# Fitting a nanobody to a bacterial ASCH domain

A phenylalanine sits on a helix of this bacterial ASCH domain-containing protein, offering its ring to a binder amid leucines, valines and acidic side chains. Our binder is a 115-residue nanobody.

Target sequence: MGNKIRHGKGNFKSIGDNMEKESVIKMWKDYILSLGEDEKQTDKTYSAWYFCDNEQDAHELAQLVLEGTKKATASLFDSYEFENDSLPKKGDHSIITNWQGEAICIIKTTNVEVVPFKNVTEEFARTEGEGDKSLRYWKNCHWDYFSREAKAIGKQADENMLVVCEKFEVVYK

Starting nanobody: QVQLQESGGGLVQPGGSLRLSCAASGSTLPPFLMGWYRQPPGKQREWVATIIVDGIISYADSVKGRFAISRDNAKNTVYLQMNDLKPEDTAVYYCNAYLNLKESWGQGTQVTVSS

This is the structural model for those sequences.
Amino acid sequence: MGNKIRHGKGNFKSIGDNMEKESVIKMWKDYILSLGEDEKQTDKTYSAWYFCDNEQDAHELAQLVLEGTKKATASLFDSYEFENDSLPKKGDHSIITNWQGEAICIIKTTNVEVVPFKNVTEEFARTEGEGDKSLRYWKNCHWDYFSREAKAIGKQADENMLVVCEKFEVVYK
Amino acid sequence: QVQLQESGGGLVQPGGSLRLSCAASGSTLPPFLMGWYRQPPGKQREWVATIIVDGIISYADSVKGRFAISRDNAKNTVYLQMNDLKPEDTAVYYCNAYLNLKESWGQGTQVTVSS
Repeated sequence: MGNKIRHGKGNFKSIGDNMEKESVIKMWKDYILSLGEDEKQTDKTYSAWYFCDNEQDAHELAQLVLEGTKKATASLFDSYEFENDSLPKKGDHSIITNWQGEAICIIKTTNVEVVPFKNVTEEFARTEGEGDKSLRYWKNCHWDYFSREAKAIGKQADENMLVVCEKFEVVYK
Repeated sequence: QVQLQESGGGLVQPGGSLRLSCAASGSTLPPFLMGWYRQPPGKQREWVATIIVDGIISYADSVKGRFAISRDNAKNTVYLQMNDLKPEDTAVYYCNAYLNLKESWGQGTQVTVSS
């Protein structure tokens, strides 16, 4: 079950009420330094978030990413518009956390498409890498998840609902 | 409240080209997403292409490499350049737009590819 729900947007210069966990700040610093860049001069930014809507899935999906099995994630387009959030873009960095907000790894977005649910491909389902990696498993799980998300914003799932299909690679662990 | 008006449809021979336009009105903000769908004779409406205000573009496999979607946010207009047209591209082409969780549709423009 791949879902990108943003619970905050991290910036290495952020302080105050929305302070990020120390592990997130440390992982970002370590990554920037590993590139030979100065953390105080870099123009790179990141967001920090966990997968799905429950602790078990957040942990299991993050583990699949660490193992190299999960290389994509899918989100309901309406959720982005409802929250007035920007869609992911190629080149975006994300720090994947566990449910508690502790840093697990950094991913970099490599491709983004927005397609109707019924047009999601077998290739994308395989890339997302969940369950048996089949399109049938993918559609069953994501229909259930997207139905909850649609309901939460006053909508109903249907097979033409738009899905944000994002591919990524792990760039730091 | 977004109103959509398509134009540019017509009759064209196989291998030809057409450019569709869709102007959005009724809002001062550009729609977050604009897209094209088509309904072939006797078939259900099917997705063709999507373009997001920030430039993300997606195409159905059947039109990749032949069709190009673009938008002019200042004019609130989306375009569909259709090249190398085939008889199976014959359909009513519909524009849609998404703004504030509200989906709006145009009335459609007929494209007929026939020798």

That ring is target F77, and binder F32, L33 and Y98 start out against it. The nanobody's CDR2 loop lies along the target strand around V114, while CDR3 reaches target E81 and K155. Numbering runs sequentially along each chain, without an antibody scheme.

Every structure here is modelled, and every binding outcome is a prediction, not a measurement. Each variant is built from the best design so far, the current lead, and compared with it.

## The V114 strand and the F77 helix

Problem: Binder S58 hydrogen-bonds to the backbone of target V114. Could S58W boost binding?

Solution: No, predicted binding falls sharply, and the model cannot place the nanobody reliably. Tryptophan lacks serine's small hydroxyl and probably fits poorly so close to the strand.

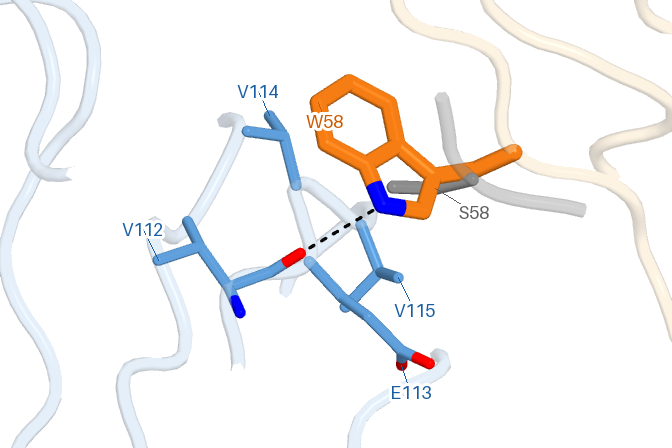
S58W beside target V112 to V115, with the old side chain gray, the new one orange and target residues blue. These views use one predicted model apiece and draw its polar contacts as dashes; only those that persist from model to model count as bonds in the text.

Problem: Binder Y98 rests on target F77 and L162. Assume Y98K is introduced. Is binding predicted to drop?

Solution: No, it's predicted to rise, and this becomes the current lead. K98 keeps both contacts and forms a salt bridge with target D78. Lysine's long hydrocarbon stem can pack while its tip pairs with an acid, which may help in this design despite the like charge of target K155 nearby.

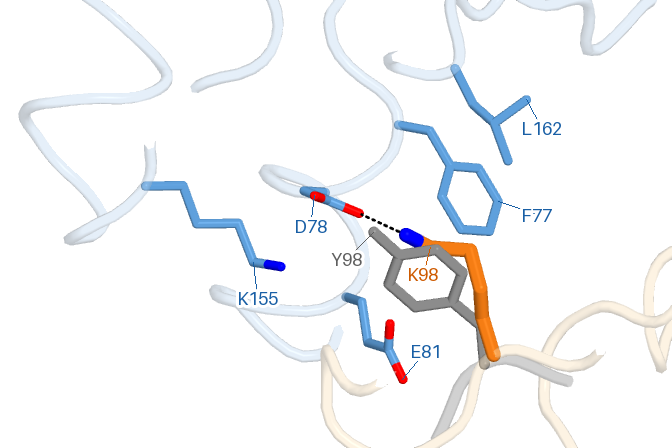
Y98K with target F77, D78, K155 and L162.

Problem: Binder F32 touches target F77, E81 and L87, and S58 meets target E113 and V114. Binder N100 and L101 make backbone hydrogen bonds to target E81, with L101 also against D78, F82 and K155. Would F32K, S58Y, N100V and L101Q be a step backward?

Solution: Yes, predicted binding worsens greatly, with no dependable pose. Making two hydrophobic contacts polar could be costly, as could the ring at 58, but the effects cannot be separated.

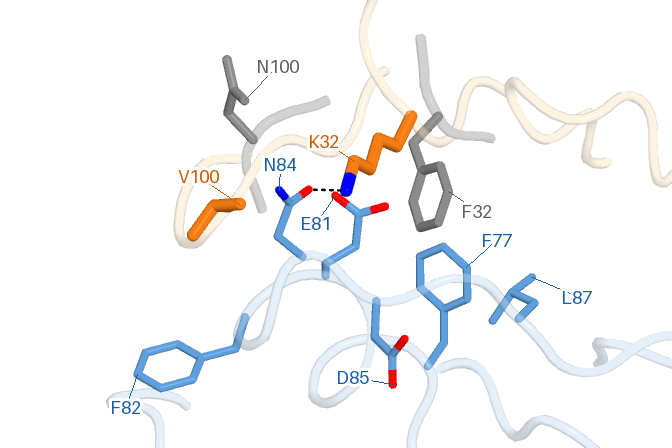
F32K and N100V with target F77, E81, F82 and L87.

Problem: Binder T50 hydrogen-bonds to the target's V114 backbone, while D54 grazes target K89. After T50P and D54S, does the binder attach better?

Solution: No, it is predicted to attach far less well. P50 only brushes V114, S54 finds no lasting partner, and binder L33 and K98 lose target L162. Proline is the likelier culprit, since it cannot donate a hydrogen bond and may distort the backbone.

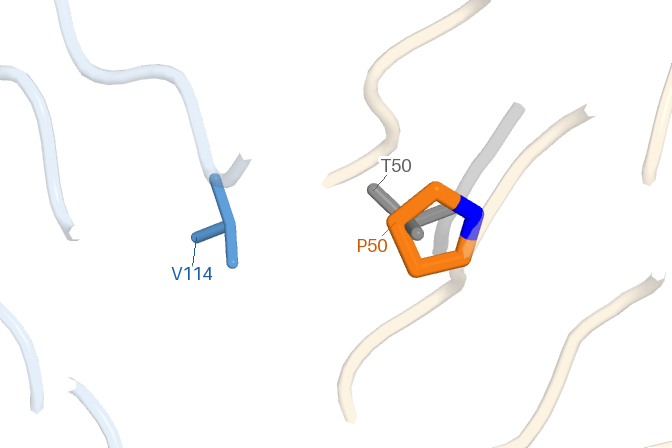
T50P beside target V114.

## The patch between F77, L87 and L162

Problem: Binder F32 and L33 together cover target F77, E81, L87 and L162. Binder D54 skims target K89, and S58 holds the strand. What are F32Y, L33Q, D54R and S58R likely to do to binding?

Solution: They are predicted to diminish it severely, and no convincing complex emerges. Added polarity over the hydrophobic patch and a long arginine at 58 are both plausible causes.

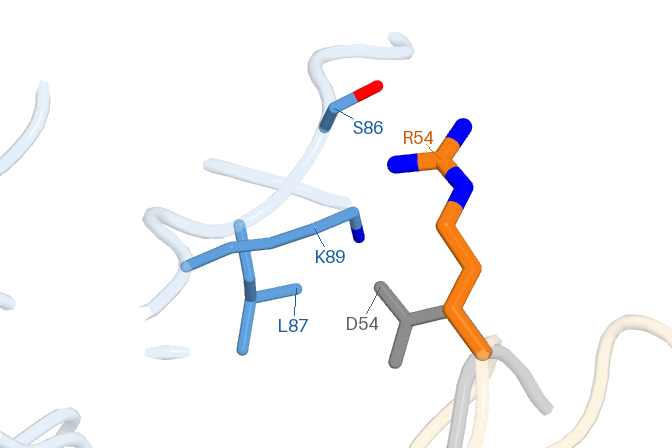
D54R overlaid on the earlier design's pose, near target S86, L87 and K89.

Problem: Binder F32 lies against target F77, E81 and L87, whereas L99 hardly reaches E81. Is the interaction likely to be reinforced by F32M and L99S?

Solution: Yes, the prediction is a stronger interaction, and both substitutions join the current lead. M32 packs against F77 alone, S99 still grazes E81, and binder I52 loses a contact with F77 that arrived with Y98K. These sparser contacts do not explain the gain.

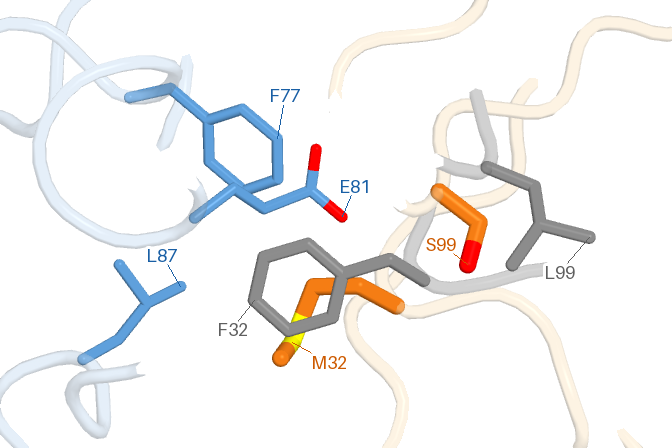
F32M and L99S with target F77, E81 and L87.

Problem: Binder M32 touches target F77, and I52 touches target L87 and V114. Binder K98 pairs with target D78, and L101 nestles between the helix and target K155. Could M32L, I52V, K98T and L101Y boost binding?

Solution: No, they are expected to reduce it greatly, and the pose becomes uncertain. Shorter side chains at 52 and 98 may leave gaps, while tyrosine may crowd the space that L101 fills.

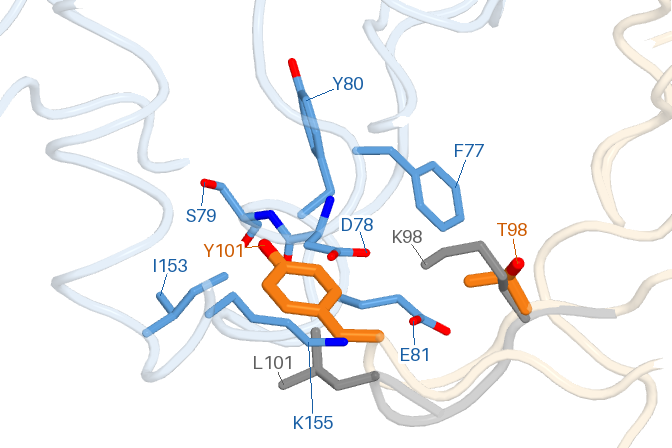
L101Y and K98T overlaid on the earlier design's pose, with target F77, D78, E81 and K155.

Problem: Binder L33 contacts target F77 and L162, I52 and S58 both meet target V114, and L101 touches target D78, E81, F82 and K155. Assume L33E, I52N, S58N and L101F are introduced. Is binding predicted to drop?

Solution: Yes, it's predicted to drop steeply, leaving no trustworthy pose to inspect. Burying a charge and an amide against hydrophobic residues is usually expensive, though the substitutions at 58 and 101 may contribute too.

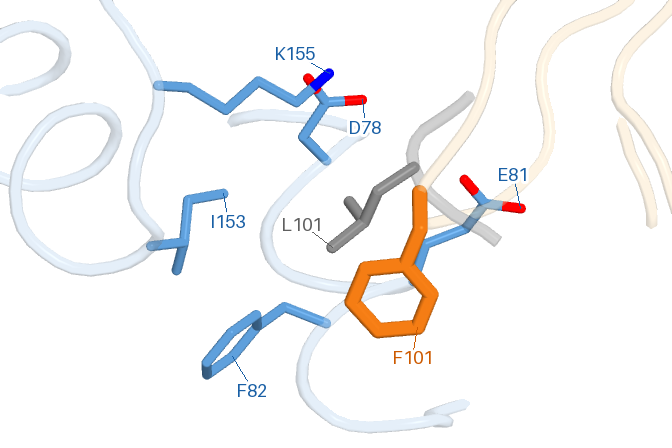
L101F overlaid on the earlier design's pose, with target D78, E81, F82 and K155.

## Around the L87 loop

Problem: Binder L29 has no stable target contact, I52 leans on target L87 and V114, and D54 and S99 brush target K89 and E81, respectively. Would L29S, I52T, D54N and S99L be a step backward?

Solution: No, they are a predicted step forward, and all four enter the current lead. T52 keeps L87, N54 skims target L87 and P88, and S29 and L99 remain peripheral. Binder M32, L33 and I56 gain contacts with target L87, V114 and E113, respectively. The loops may be settling more snugly, but no single substitution can take the credit.

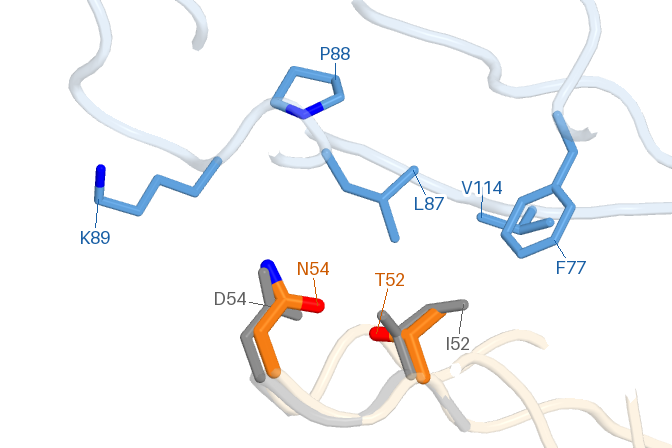
I52T and D54N with target L87, P88, K89 and V114.

Problem: Binder I56 sits on target L87, V112 and E113, and L99 just reaches target E81. After I56L and L99S, does the binder attach better than before?

Solution: No, it is predicted to attach less well. L56 retains L87 and V112 but loses E113, while S99 stays marginal. Both serine and leucine at 99 appear in improved variants, which suggests that isoleucine's shape matters at 56.

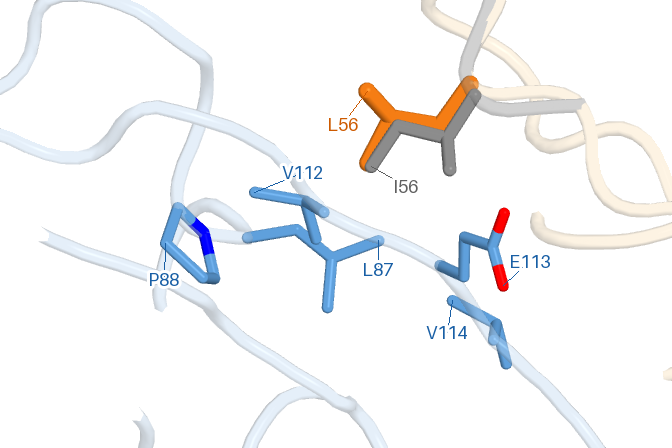
I56L with target L87, V112 and E113.

## The D78 and K155 edge, and the neighboring surface

Problem: Binder K98 lies across target F77 and L162, pairing with D78 close to K155. What's K98Y likely to do to binding?

Solution: Very little, the model predicts, so the current lead keeps lysine. Y98 covers F77 and L162 without the salt bridge, and binder L101 stops packing against K155. The earlier advantage of lysine apparently depends on the surrounding sequence, and its salt bridge looks dispensable here.

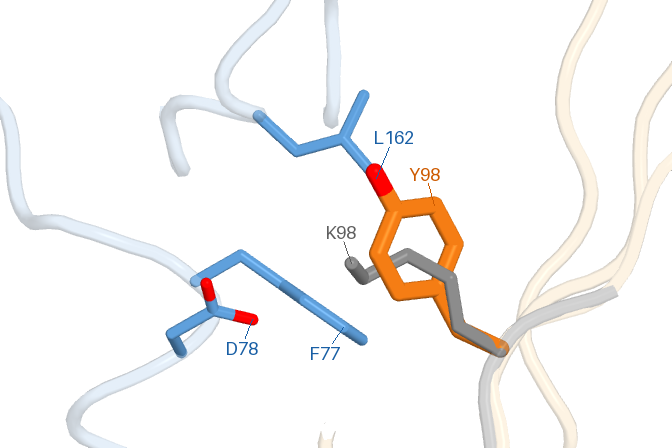
K98Y with target F77, D78 and L162.

Problem: Binder N54 grazes target L87 and P88, and I56 spans target L87, V112 and E113. Binder L99 brushes target E81, while L101 links the helix to target K155. Is the interaction likely to be reinforced by N54Q, I56H, L99Y and L101E?

Solution: No, it is predicted to be badly undermined. Q54 and H56 hydrogen-bond to the target backbone at L87 and K90, respectively, and Y99 stays marginal. However, E101 loses target D78 and K155, binder N100 loses its bond to E81, and L33 leaves target L162. Glutamate may be repelled by the acidic helix, outweighing the new bonds.

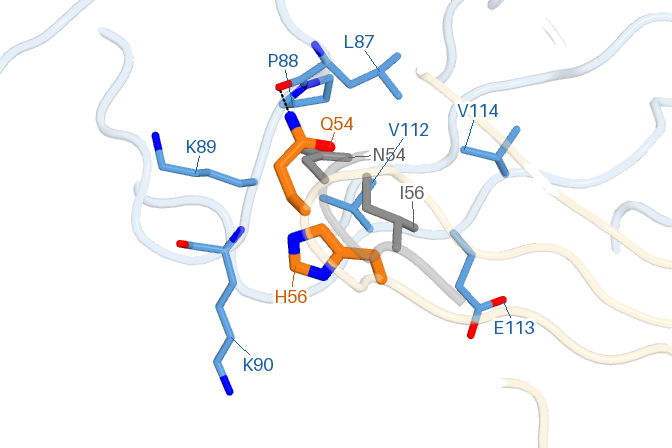
I56H and N54Q with target L87, K89, K90 and V112.

## Across the strand and helix

Problem: Binder L33 touches target F77, V114 and L162, and S58 bonds to the V114 backbone. Could L33Y and S58D boost binding?

Solution: No, computed binding is much weaker. Y33 keeps F77 and L162 but loses V114. D58 preserves the hydrogen bond and packs against target E113 and V115, and binder T50, T52 and N54 also gain contacts. Repulsion between D58 and E113, or a poorly fitting ring at 33, may outweigh those additions.

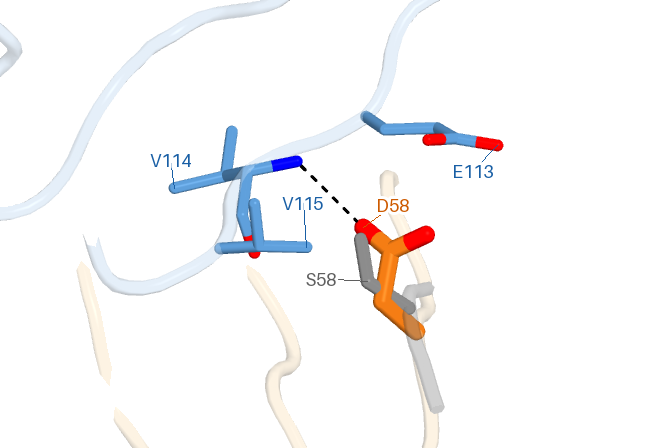
S58D with target E113, V114 and V115.

Problem: Binder M32 contacts target F77, E81 and L87, and T52 shares L87. Binder S58 bonds to target V114, and L101 to target E81 and K155. Assume M32H, T52F, S58K and L101Y are introduced. Is binding predicted to drop?

Solution: Yes, the predicted drop is large, and the model settles on no clear arrangement. Extra bulk at 52, 58 and 101 could keep the surfaces apart.

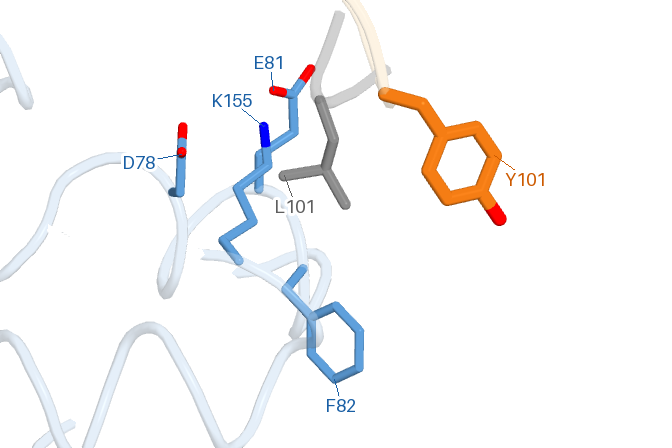
L101Y overlaid on the earlier design's pose, with target D78, E81, F82 and K155.

Problem: Binder M32 and K98 flank target F77, T50 bonds to target V114, and L101 touches target D78, E81, F82 and K155. Would M32W, T50L, K98W and L101K be a step backward?

Solution: Yes, modelled binding worsens greatly. W32 extends to target Y80 and N84, but L50 touches V114 without a hydrogen bond and W98 packs without a salt bridge. K101 loses D78 and K155, perhaps repelled by the latter, and binder L33 loses V114. The added aromatic surface apparently cannot repay these losses.

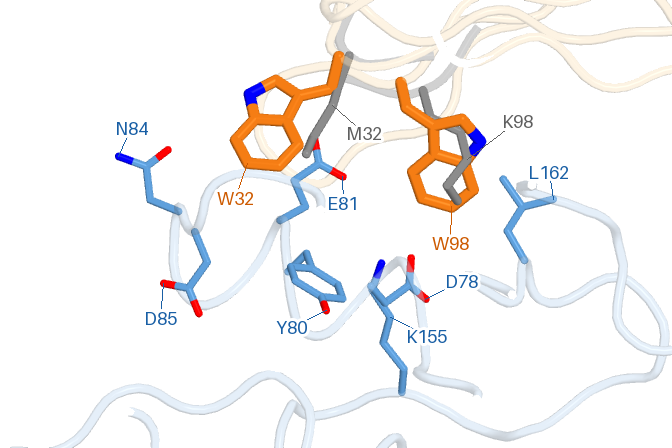
M32W and K98W with target D78, Y80, E81, N84 and L162.

## What the site asks of a binder

The best design carries L29S, F32M, I52T, D54N and Y98K, with position 99 back at leucine. It is predicted to bind far better than the starting nanobody, through a confidently modelled interface.

Final nanobody: QVQLQESGGGLVQPGGSLRLSCAASGSTSPPMLMGWYRQPPGKQREWVATITVNGIISYADSVKGRFAISRDNAKNTVYLQMNDLKPEDTAVYYCNAKLNLKESWGQGTQVTVSS

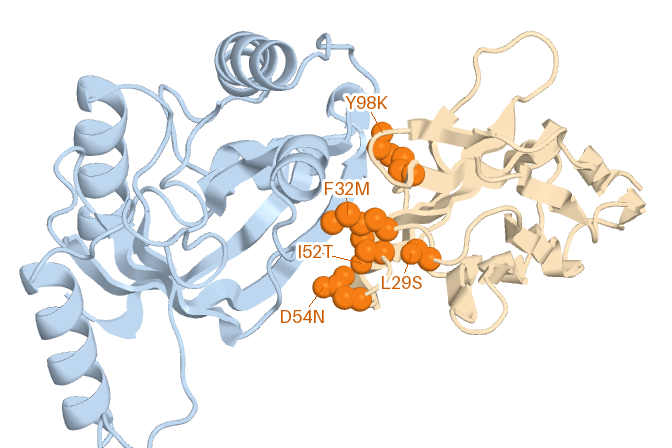
The final complex, with the target pale blue, the binder pale orange and side chains that differ from the start as orange spheres.

The predictions favor moderately sized hydrophobic side chains across this site: binder M32 and L33 around target F77, I56 against target L87 and V112, and L101 between the helix and target K155. Framework W47, never varied, covers target V115, P116 and N119. Binder position 98 accepts lysine or tyrosine, both long enough to lie across target F77 and L162.

They also favor small hydroxyl side chains at binder 50 and 58, bonded to the target's V114 backbone, along with CDR3's backbone bonds to target E81 and K155. Compact threonine suits binder 52.

They disfavor bulk or charge at binder 58, proline or leucine at 50, and polar or aromatic replacements for L33 and L101. Of these warnings, only the one against tryptophan at 58 rests on an isolated substitution, and the others are inferred from variants with several changes.